A nanobody against deoxyribose-phosphate aldolase

A glutamine on one of the helices of deoxyribose-phosphate aldolase was the landmark of this site. Around it lay a leucine, a proline, a phenylalanine, an arginine and several lysines.

The target sequence was: MPIEKEVLKEIAKIIDHTNIRKDATEEDIKKTCREAKKYGFRGVCVNPQWVKLVKKELEGTDIKVVCLVDPPIGDSPHSKRIKICQKAKKDGTDNLDVVINIPDVKHERWEKILRDLKEICQVLPTKVIIGSGYLTDEEIVRASQIVKKAGAFCVKTATEKDPLEHRELKEKFYHLKLMREGAPGLLVKAAGGIRTLSDAKEAIKAGADIIGTSSGVEIIEENLKHKVQYETLNRQS

The starting nanobody was: QVQLVESGGGLVQAGGSLRLSCAASGFSVSDYVMYWYRQAPGKEREWVAAIANDSKSTEYADSVKGRFTISRDNAKNTVYLQMNSLKPEDTAVYYCYVNLDDDYWGQGTQVTVSA

In silico complex, binder last:
Amino acid sequence: MPIEKEVLKEIAKIIDHTNIRKDATEEDIKKTCREAKKYGFRGVCVNPQWVKLVKKELEGTDIKVVCLVDPPIGDSPHSKRIKICQKAKKDGTDNLDVVINIPDVKHERWEKILRDLKEICQVLPTKVIIGSGYLTDEEIVRASQIVKKAGAFCVKTATEKDPLEHRELKEKFYHLKLMREGAPGLLVKAAGGIRTLSDAKEAIKAGADIIGTSSGVEIIEENLKHKVQYETLNRQS
Amino acid sequence: QVQLVESGGGLVQAGGSLRLSCAASGFSVSDYVMYWYRQAPGKEREWVAAIANDSKSTEYADSVKGRFTISRDNAKNTVYLQMNSLKPEDTAVYYCYVNLDDDYWGQGTQVTVSA
């Protein structure tokens, strides 16, 4: 089946191209930025120490700088979380992708969670990662409600990799439905294990507005390989 | 007392433009992330745009990206939504919103886009 040029452009525009590896070098981050510019990705998502570099590399573009805050379970003290967010803003990030305090979710400390997230959401436009792979269906809905009440614009499934990653991608896409139920009107970001064009399409079909992936190039170039192969066959016929 | 007052709505033909204003009082818009939402008849209120207190960090719903621009004038304590290339599906009541110690909404301003 032929892949429309418009579909490729739409998929690229919703990808936050991600490099959050602990061993990433400056050259790795620069490469991530060059790839985002080449393919027209929505943004580049990195750990806090890389925000200033990414801001410089993306200067003059409309590509978003996105900062991952407090992975994997969001359990740092509020004062540390705020300091990280404020420094990322100073360094030039456009978005914060902050992890909800997952232990607090498990202990139903909803007012503490809300206070923390309200202050964070006042720093910059914020996506909140709920770590859906750790949560029950009921906890996903409730956490999403709190995310909306806190003033976030987006609720996000997981960081690049969920520590409970043995869960199937299909189940993670079902979590998007629950997140929309809990946070109607907010954007939903799918992340964790999205590696192929088929994965991206399934996430979109399941309701994702934004996709977080380290495999953005592979996703887009898989589609280009199919197009070239199709055009070759048509010429021969 | 926190108050948000929207203005600038009206009837416009498809392809036209409108500029909405949200005059704030009781707090300084320069300190907060400010939002526009909208609600079409029979539908849930949906987020449209956000602007950070640095006036540069903005986000938009996919349905309005490239057509709408959120901005602010901190000296006038006012937030704007410039709406270009309007479509009938943009017809809605548009609300200004801020999340302080509580949720604060304006009264809304009606935008109607005719075919």

Numbering runs sequentially along each chain and follows no antibody scheme. All structures and outcomes here were computed rather than measured, so real binding may differ.

At the start, the binder's Tyr32, Val33 and Asn99 gathered around that glutamine, Gln122. CDR2 lay across the target's Pro125, and framework Trp47 rested against the target's Phe153 and Leu187. Each step mutated the best design so far, which I call the template.

The first step changed Asp103 to Glu in CDR3, where the aspartate had only grazed the target's Lys149. It would seem that this left predicted affinity higher, and the variant became the template. The glutamate also only grazed Lys149, but elsewhere the binder's Glu46 and Asp54 settled against the target's Gly185 and Lys89, respectively, and its Asp62 no longer sat near the target's like-charged Asp209. The gain may have come from this adjusted seating.

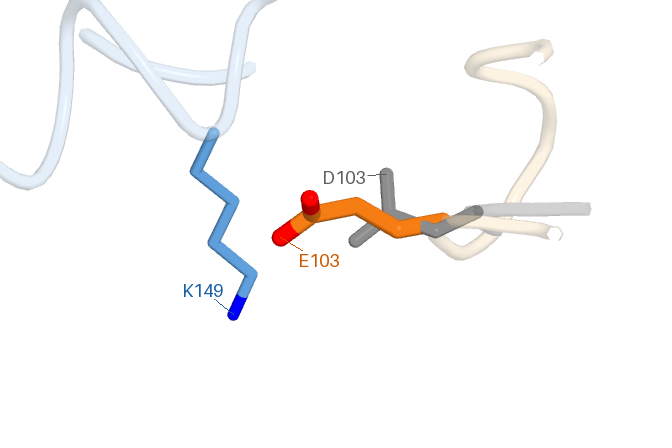
Asp103 to Glu beside the target's Lys149, with the old side chain in gray, the new one in orange and target residues in blue. Only one of the repeated predictions is pictured each time, with dashes for its possible hydrogen bonds; some don't hold up in repeat predictions, and the text doesn't count them.

The next step combined Val33 to Tyr in CDR1 with Glu59 to Ala in CDR2. The valine had rested on the target's Gln122 and given it a backbone hydrogen bond. The glutamate had formed salt bridges with the target's Arg42 and Lys64, hydrogen-bonded to Asn95 and leaned on Pro125 and Phe153. This binder was predicted to be a far weaker hit than the template and could not be placed reliably. Crowding by the ring or loss of the charge pairing could each have been responsible.

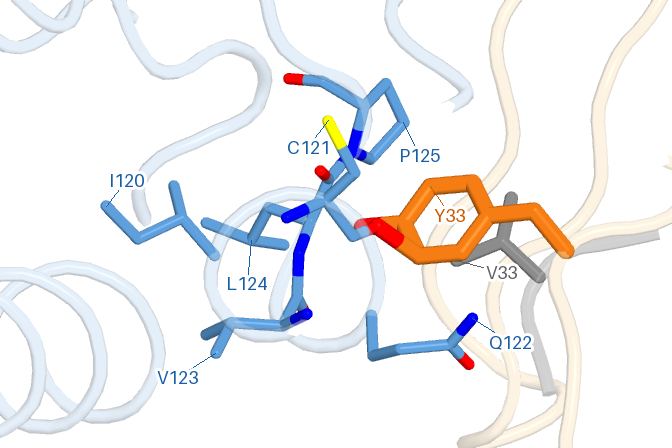
Val33 to Tyr against the target's stretch from Ile120 to Pro125.

Tyr32 to Met, Asn53 to Asp and Asn99 to Asp then altered every CDR at once. Tyr32 had lain against the target's Gln122, and Asn53 had hydrogen-bonded to its Lys89. Asn99 had bonded to the target's Gln122 and the backbone of Lys149 and Ala150. As far as predicted binding went, the set was severely detrimental, and no dependable pose emerged. An aspartate side chain cannot donate hydrogen bonds to backbone carbonyls, which made position 99 a suspect, though no mutation was isolated.

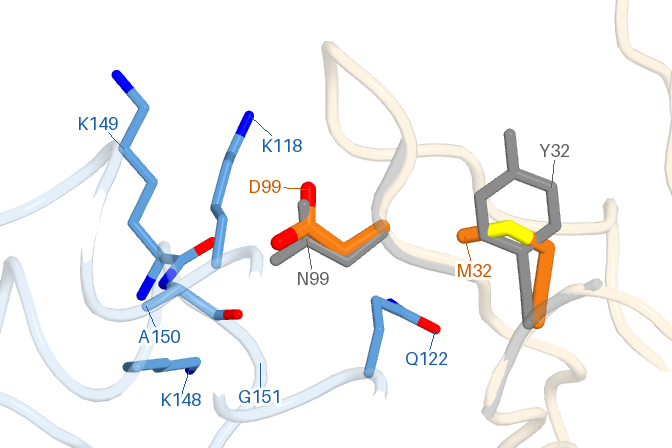
Asn99 to Asp and Tyr32 to Met, laid onto the earlier pose, near the target's Lys118, Gln122 and Lys148 to Gly151.

In CDR2, Ala50 to Gly was paired with Ser57 to Leu. Both old residues had brushed the target's Pro125, and the serine also its Leu124. The pair appeared to leave predicted affinity much lower. The binder's position became uncertain, perhaps because glycine loosened the strand or leucine was too bulky there.

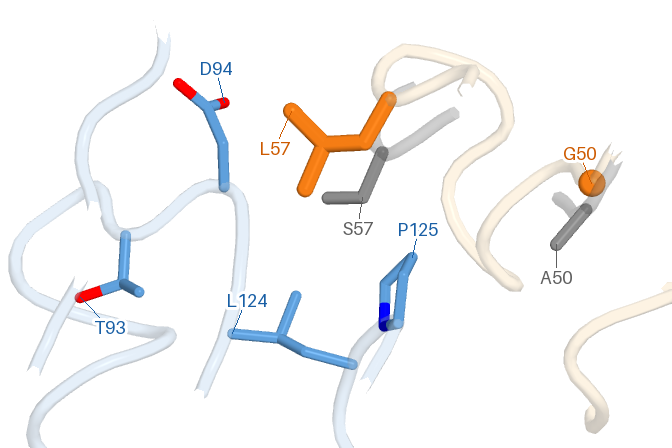
Ser57 to Leu and Ala50 to Gly near the target's Thr93, Asp94, Leu124 and Pro125.

Tyr35 to Ser in CDR1 came with Tyr97 to His in CDR3. Tyr35 had hydrogen-bonded to the backbone of the target's Gly151, while Tyr97 had skimmed its Lys148 and Lys149. The result was a weaker predicted hit than the template. Neither new residue kept a stable contact, although the binder's Val33 gained one with the target's Leu124. The shorter side chains probably fell short of the surface, but their costs could not be separated.

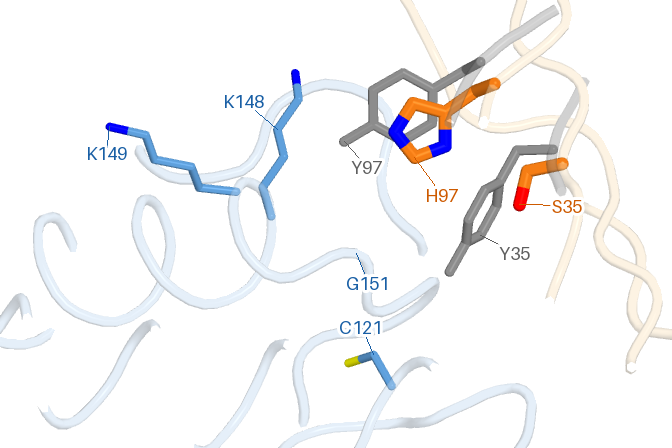
Tyr35 to Ser and Tyr97 to His near the target's Cys121, Lys148, Lys149 and Gly151.

Val33 to Tyr and Asn53 to Asp were next tried together, replacing the valine on the target's Gln122 and the asparagine bonded to its Lys89. For modelled binding, this was strongly detrimental, and the complex had no trustworthy arrangement. The binder's Glu59 and Asn99 were intact this time, so a large drop did not require losing either. I suspect the tyrosine's bulk, but the aspartate could have contributed.

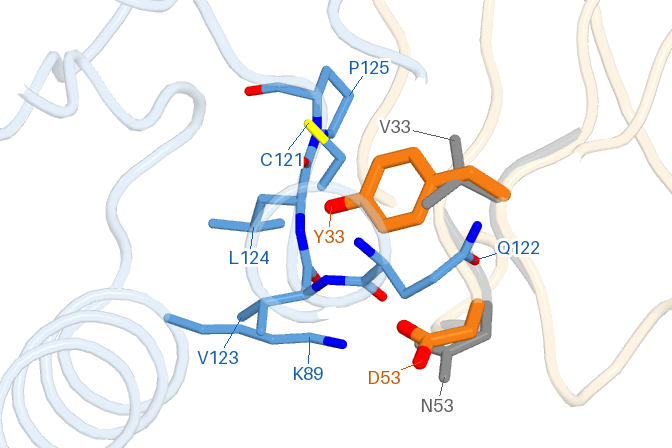
Val33 to Tyr and Asn53 to Asp, laid onto the earlier pose, with the target's Lys89 and Cys121 to Pro125.

Ser55 to Asp changed a CDR2 residue that had no lasting contact with the target. It would seem that this lowered predicted affinity. The aspartate found no partner either, and the binder's Glu46 lost its contact with the target's Gly185. Nothing local explained the decline.

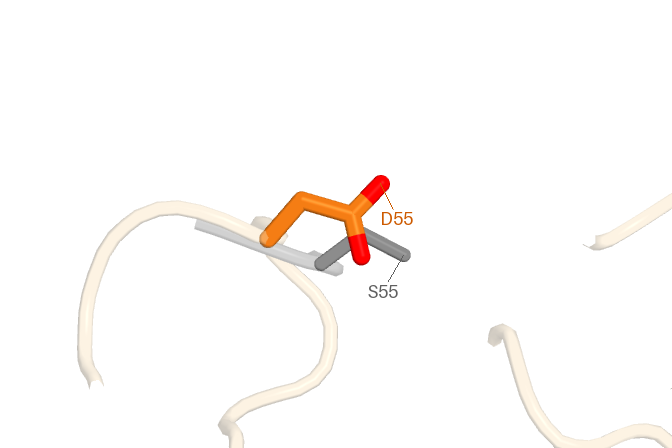
Ser55 to Asp, with no target residue close enough to be drawn.

In CDR3, Leu100 to His was combined with Asp101 to Thr. Both old residues had hydrogen-bonded through their backbones to the target's Lys118. This binder came out as a far weaker predicted hit, with no reliable placement. Backbone bonds depend on loop shape, so the new side chains may have altered the conformation, and removing an acid near a lysine may have added to the cost.

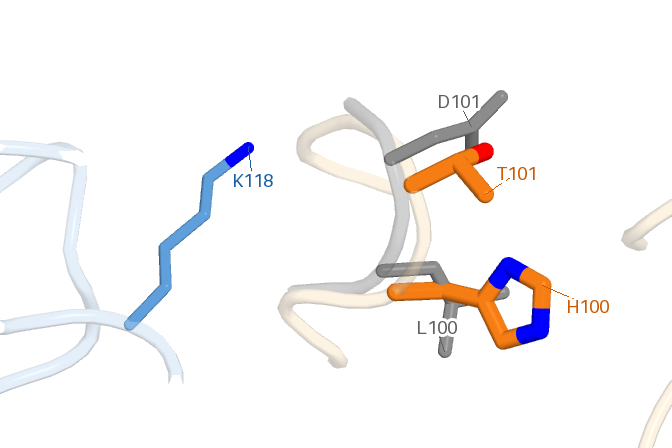
Asp101 to Thr and Leu100 to His beside the target's Lys118.

Val33 to Asn was then made alone, again at the residue lying on the target's Gln122. As far as predicted binding went, it was highly detrimental, and the pose was left unresolved. Asparagine is close to valine in size, so bulk could not be the whole story here. Taken with the tyrosine variants, this suggested a need for a compact, nonpolar side chain.

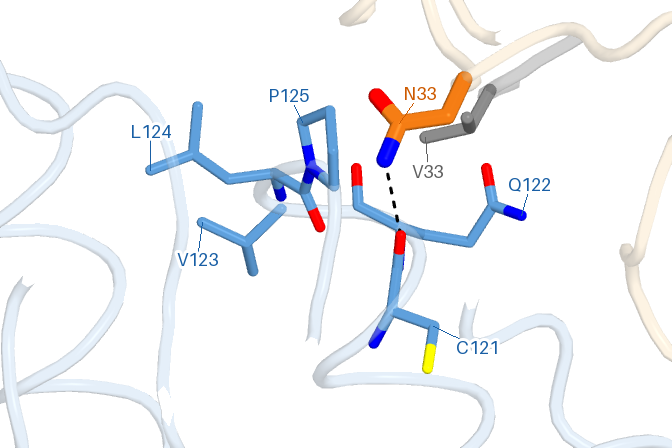
Val33 to Asn against the target's Cys121 to Pro125.

Tyr32 to Lys replaced the CDR1 ring that lay against the target's Gln122. Computed affinity came out lower, and the template was retained. The lysine made only glancing contact with the glutamine, presumably because a flexible chain covered it less well than a flat ring.

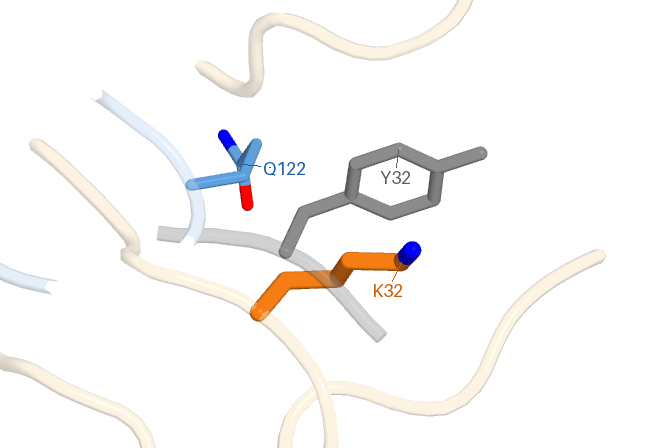
Tyr32 to Lys beside the target's Gln122.

Another step combined Ser28 to Thr, Tyr32 to Lys and Tyr35 to Thr in CDR1. The serine had made no consistent contact, while the tyrosines had engaged the target's Gln122 and Gly151, respectively. This binder was a stronger predicted hit and became the template. Neither threonine held a contact, the bond to Gly151 was gone, and Lys32 only brushed the glutamine, so the contacts did not explain the gain. Since Lys32 alone had been unfavorable, one or both threonines probably compensated or changed its effect.

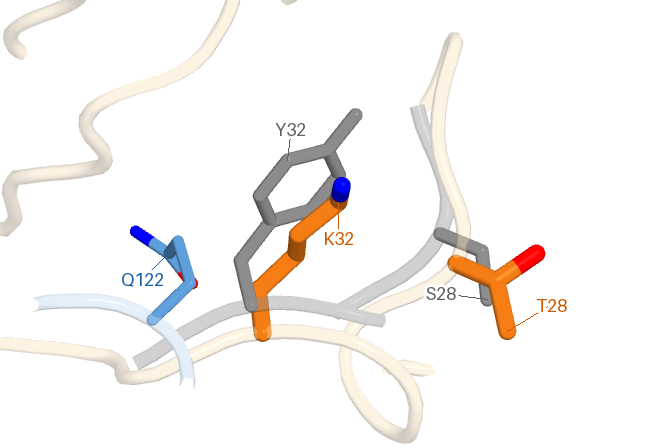
Tyr32 to Lys and Ser28 to Thr, with the target's Gln122.

Asp54 to Trp changed a CDR2 residue that rested against the target's Lys89. For predicted binding, the mutation was very detrimental, and no convincing pose remained. A small acid suits a neighboring lysine, and the indole probably both removed that attraction and crowded the loop.

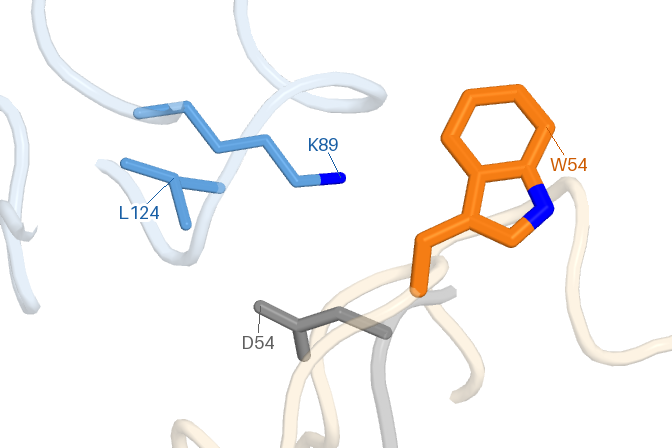
Asp54 to Trp near the target's Lys89 and Leu124.

Ser30 to Asp in CDR1 was paired with Leu100 to Asp in CDR3. The serine had no regular partner, and the leucine's backbone had bonded to the target's Lys118. The pair appeared to raise predicted affinity, and both mutations were carried forward. Neither aspartate made a persistent contact, and the bond from position 100 was lost. Longer-range attraction to this lysine-rich surface was a possible reason, though the contacts themselves offered none.

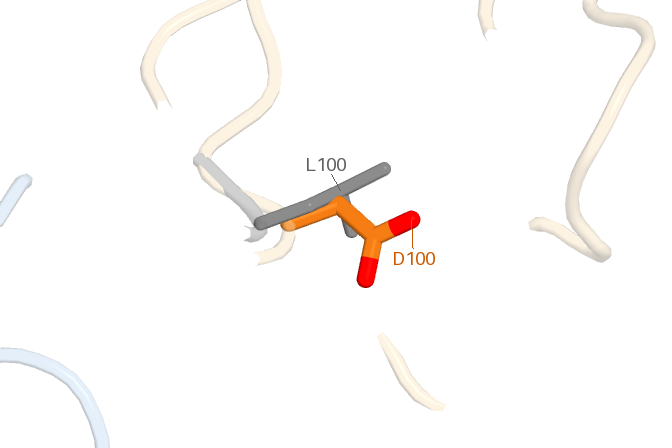
Leu100 to Asp, with no target residue near enough to be shown.

Glu59 to Ser, Tyr97 to Gly and Glu103 to Asp came together. Glu59 had still bridged the target's Arg42 and Lys64, Tyr97 had skimmed its Lys148, Lys149 and Gly151, and Glu103 by now rested on its Lys149. The binder was a far weaker predicted hit than the template, and it sat differently. Ser59 hydrogen-bonded to the target's Arg180 and Asp209 and touched its Leu187, Gly97 held no contact, and Asp103 grazed the target's Lys148. Losing the salt bridges may have released the original pose, although the other mutations could have shared the blame.

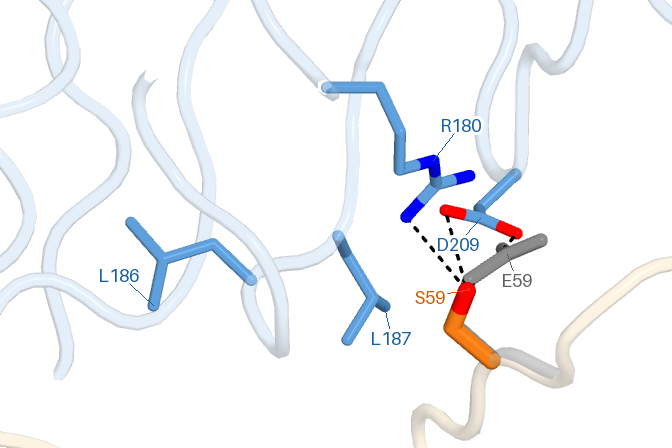
Glu59 to Ser, with the old binder laid onto the new pose, near the target's Arg180, Leu186, Leu187 and Asp209.

Glu59 to Trp changed only the residue held among the target's Arg42, Lys64, Asn95, Pro125 and Phe153. As far as modelled binding went, it was severely detrimental, and the binder could not be positioned with any certainty. Like alanine and serine before it, tryptophan lacked a carboxylate, which pointed to charge pairing as the common loss.

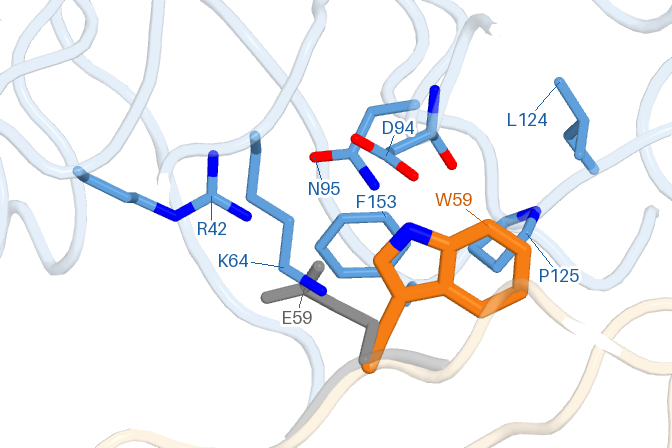
Glu59 to Trp, laid onto the earlier pose, among the target's Arg42, Lys64, Asn95, Pro125 and Phe153.

Ser57 to Pro and Thr58 to Pro in CDR2 were joined by Tyr97 to Lys. Ser57 had lightly touched the target's Thr93, Asp94, Leu124 and Pro125, the backbone of Thr58 had bonded to its Lys64, and Tyr97 had brushed its Lys148, Lys149 and Gly151. It would seem that the set left predicted affinity far lower. No credible pose was found. Consecutive prolines may have distorted the strand, and the new lysine may have been repelled by those of the target.

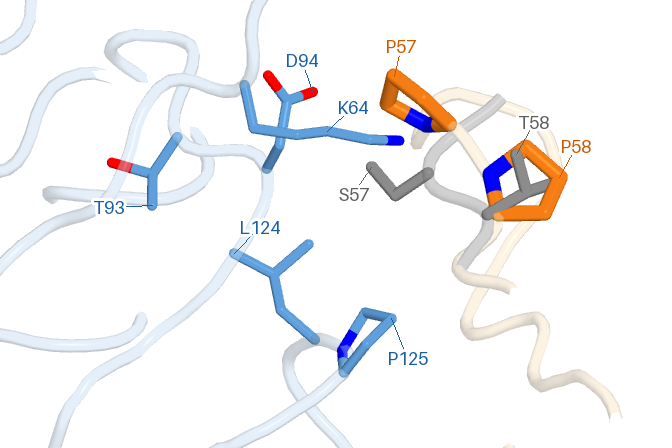
Ser57 to Pro and Thr58 to Pro, laid onto the earlier pose, near the target's Lys64, Thr93, Asp94, Leu124 and Pro125.

The best design came from the thirteenth step and carried Ser28 to Thr, Ser30 to Asp, Tyr32 to Lys, Tyr35 to Thr, Leu100 to Asp and Asp103 to Glu. It was predicted to bind far better than the starting nanobody, with a confidently modelled interface.

Its sequence was: QVQLVESGGGLVQAGGSLRLSCAASGFTVDDKVMTWYRQAPGKEREWVAAIANDSKSTEYADSVKGRFTISRDNAKNTVYLQMNSLKPEDTAVYYCYVNDDDEYWGQGTQVTVSA

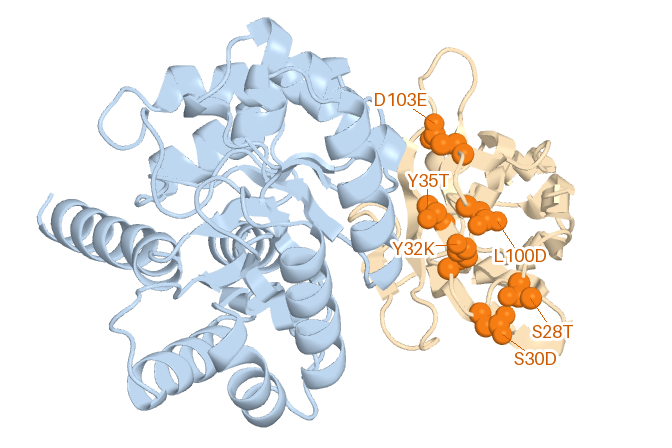
The whole final complex, with the target in pale blue, the binder in pale orange and side chains that differ from the start as orange spheres.

Against this target, the predictions favored a glutamate at binder position 59 to meet the target's Arg42 and Lys64, a compact nonpolar valine at 33 against its Gln122 and Leu124, and a small acid at 54 beside its Lys89. The best design also kept hydrogen bonds from Asn53, Asn99 and the backbones of Thr58 and Asp101, though these were only mutated in combinations. Its framework Trp47 and Tyr37, never varied, covered the target's hydrophobic patch at Phe153, Leu186 and Leu187.

The predicted gains came around this core, from glutamate at binder position 103, the combined CDR1 mutations and the paired aspartates at 30 and 100. Added acid was not favored everywhere, as position 55 showed. The predictions argued against large aromatics at 54 and 59 and probably 33, a polar residue at 33, and any loss of the charge at 59, with more tentative warnings against glycine or proline in CDR2.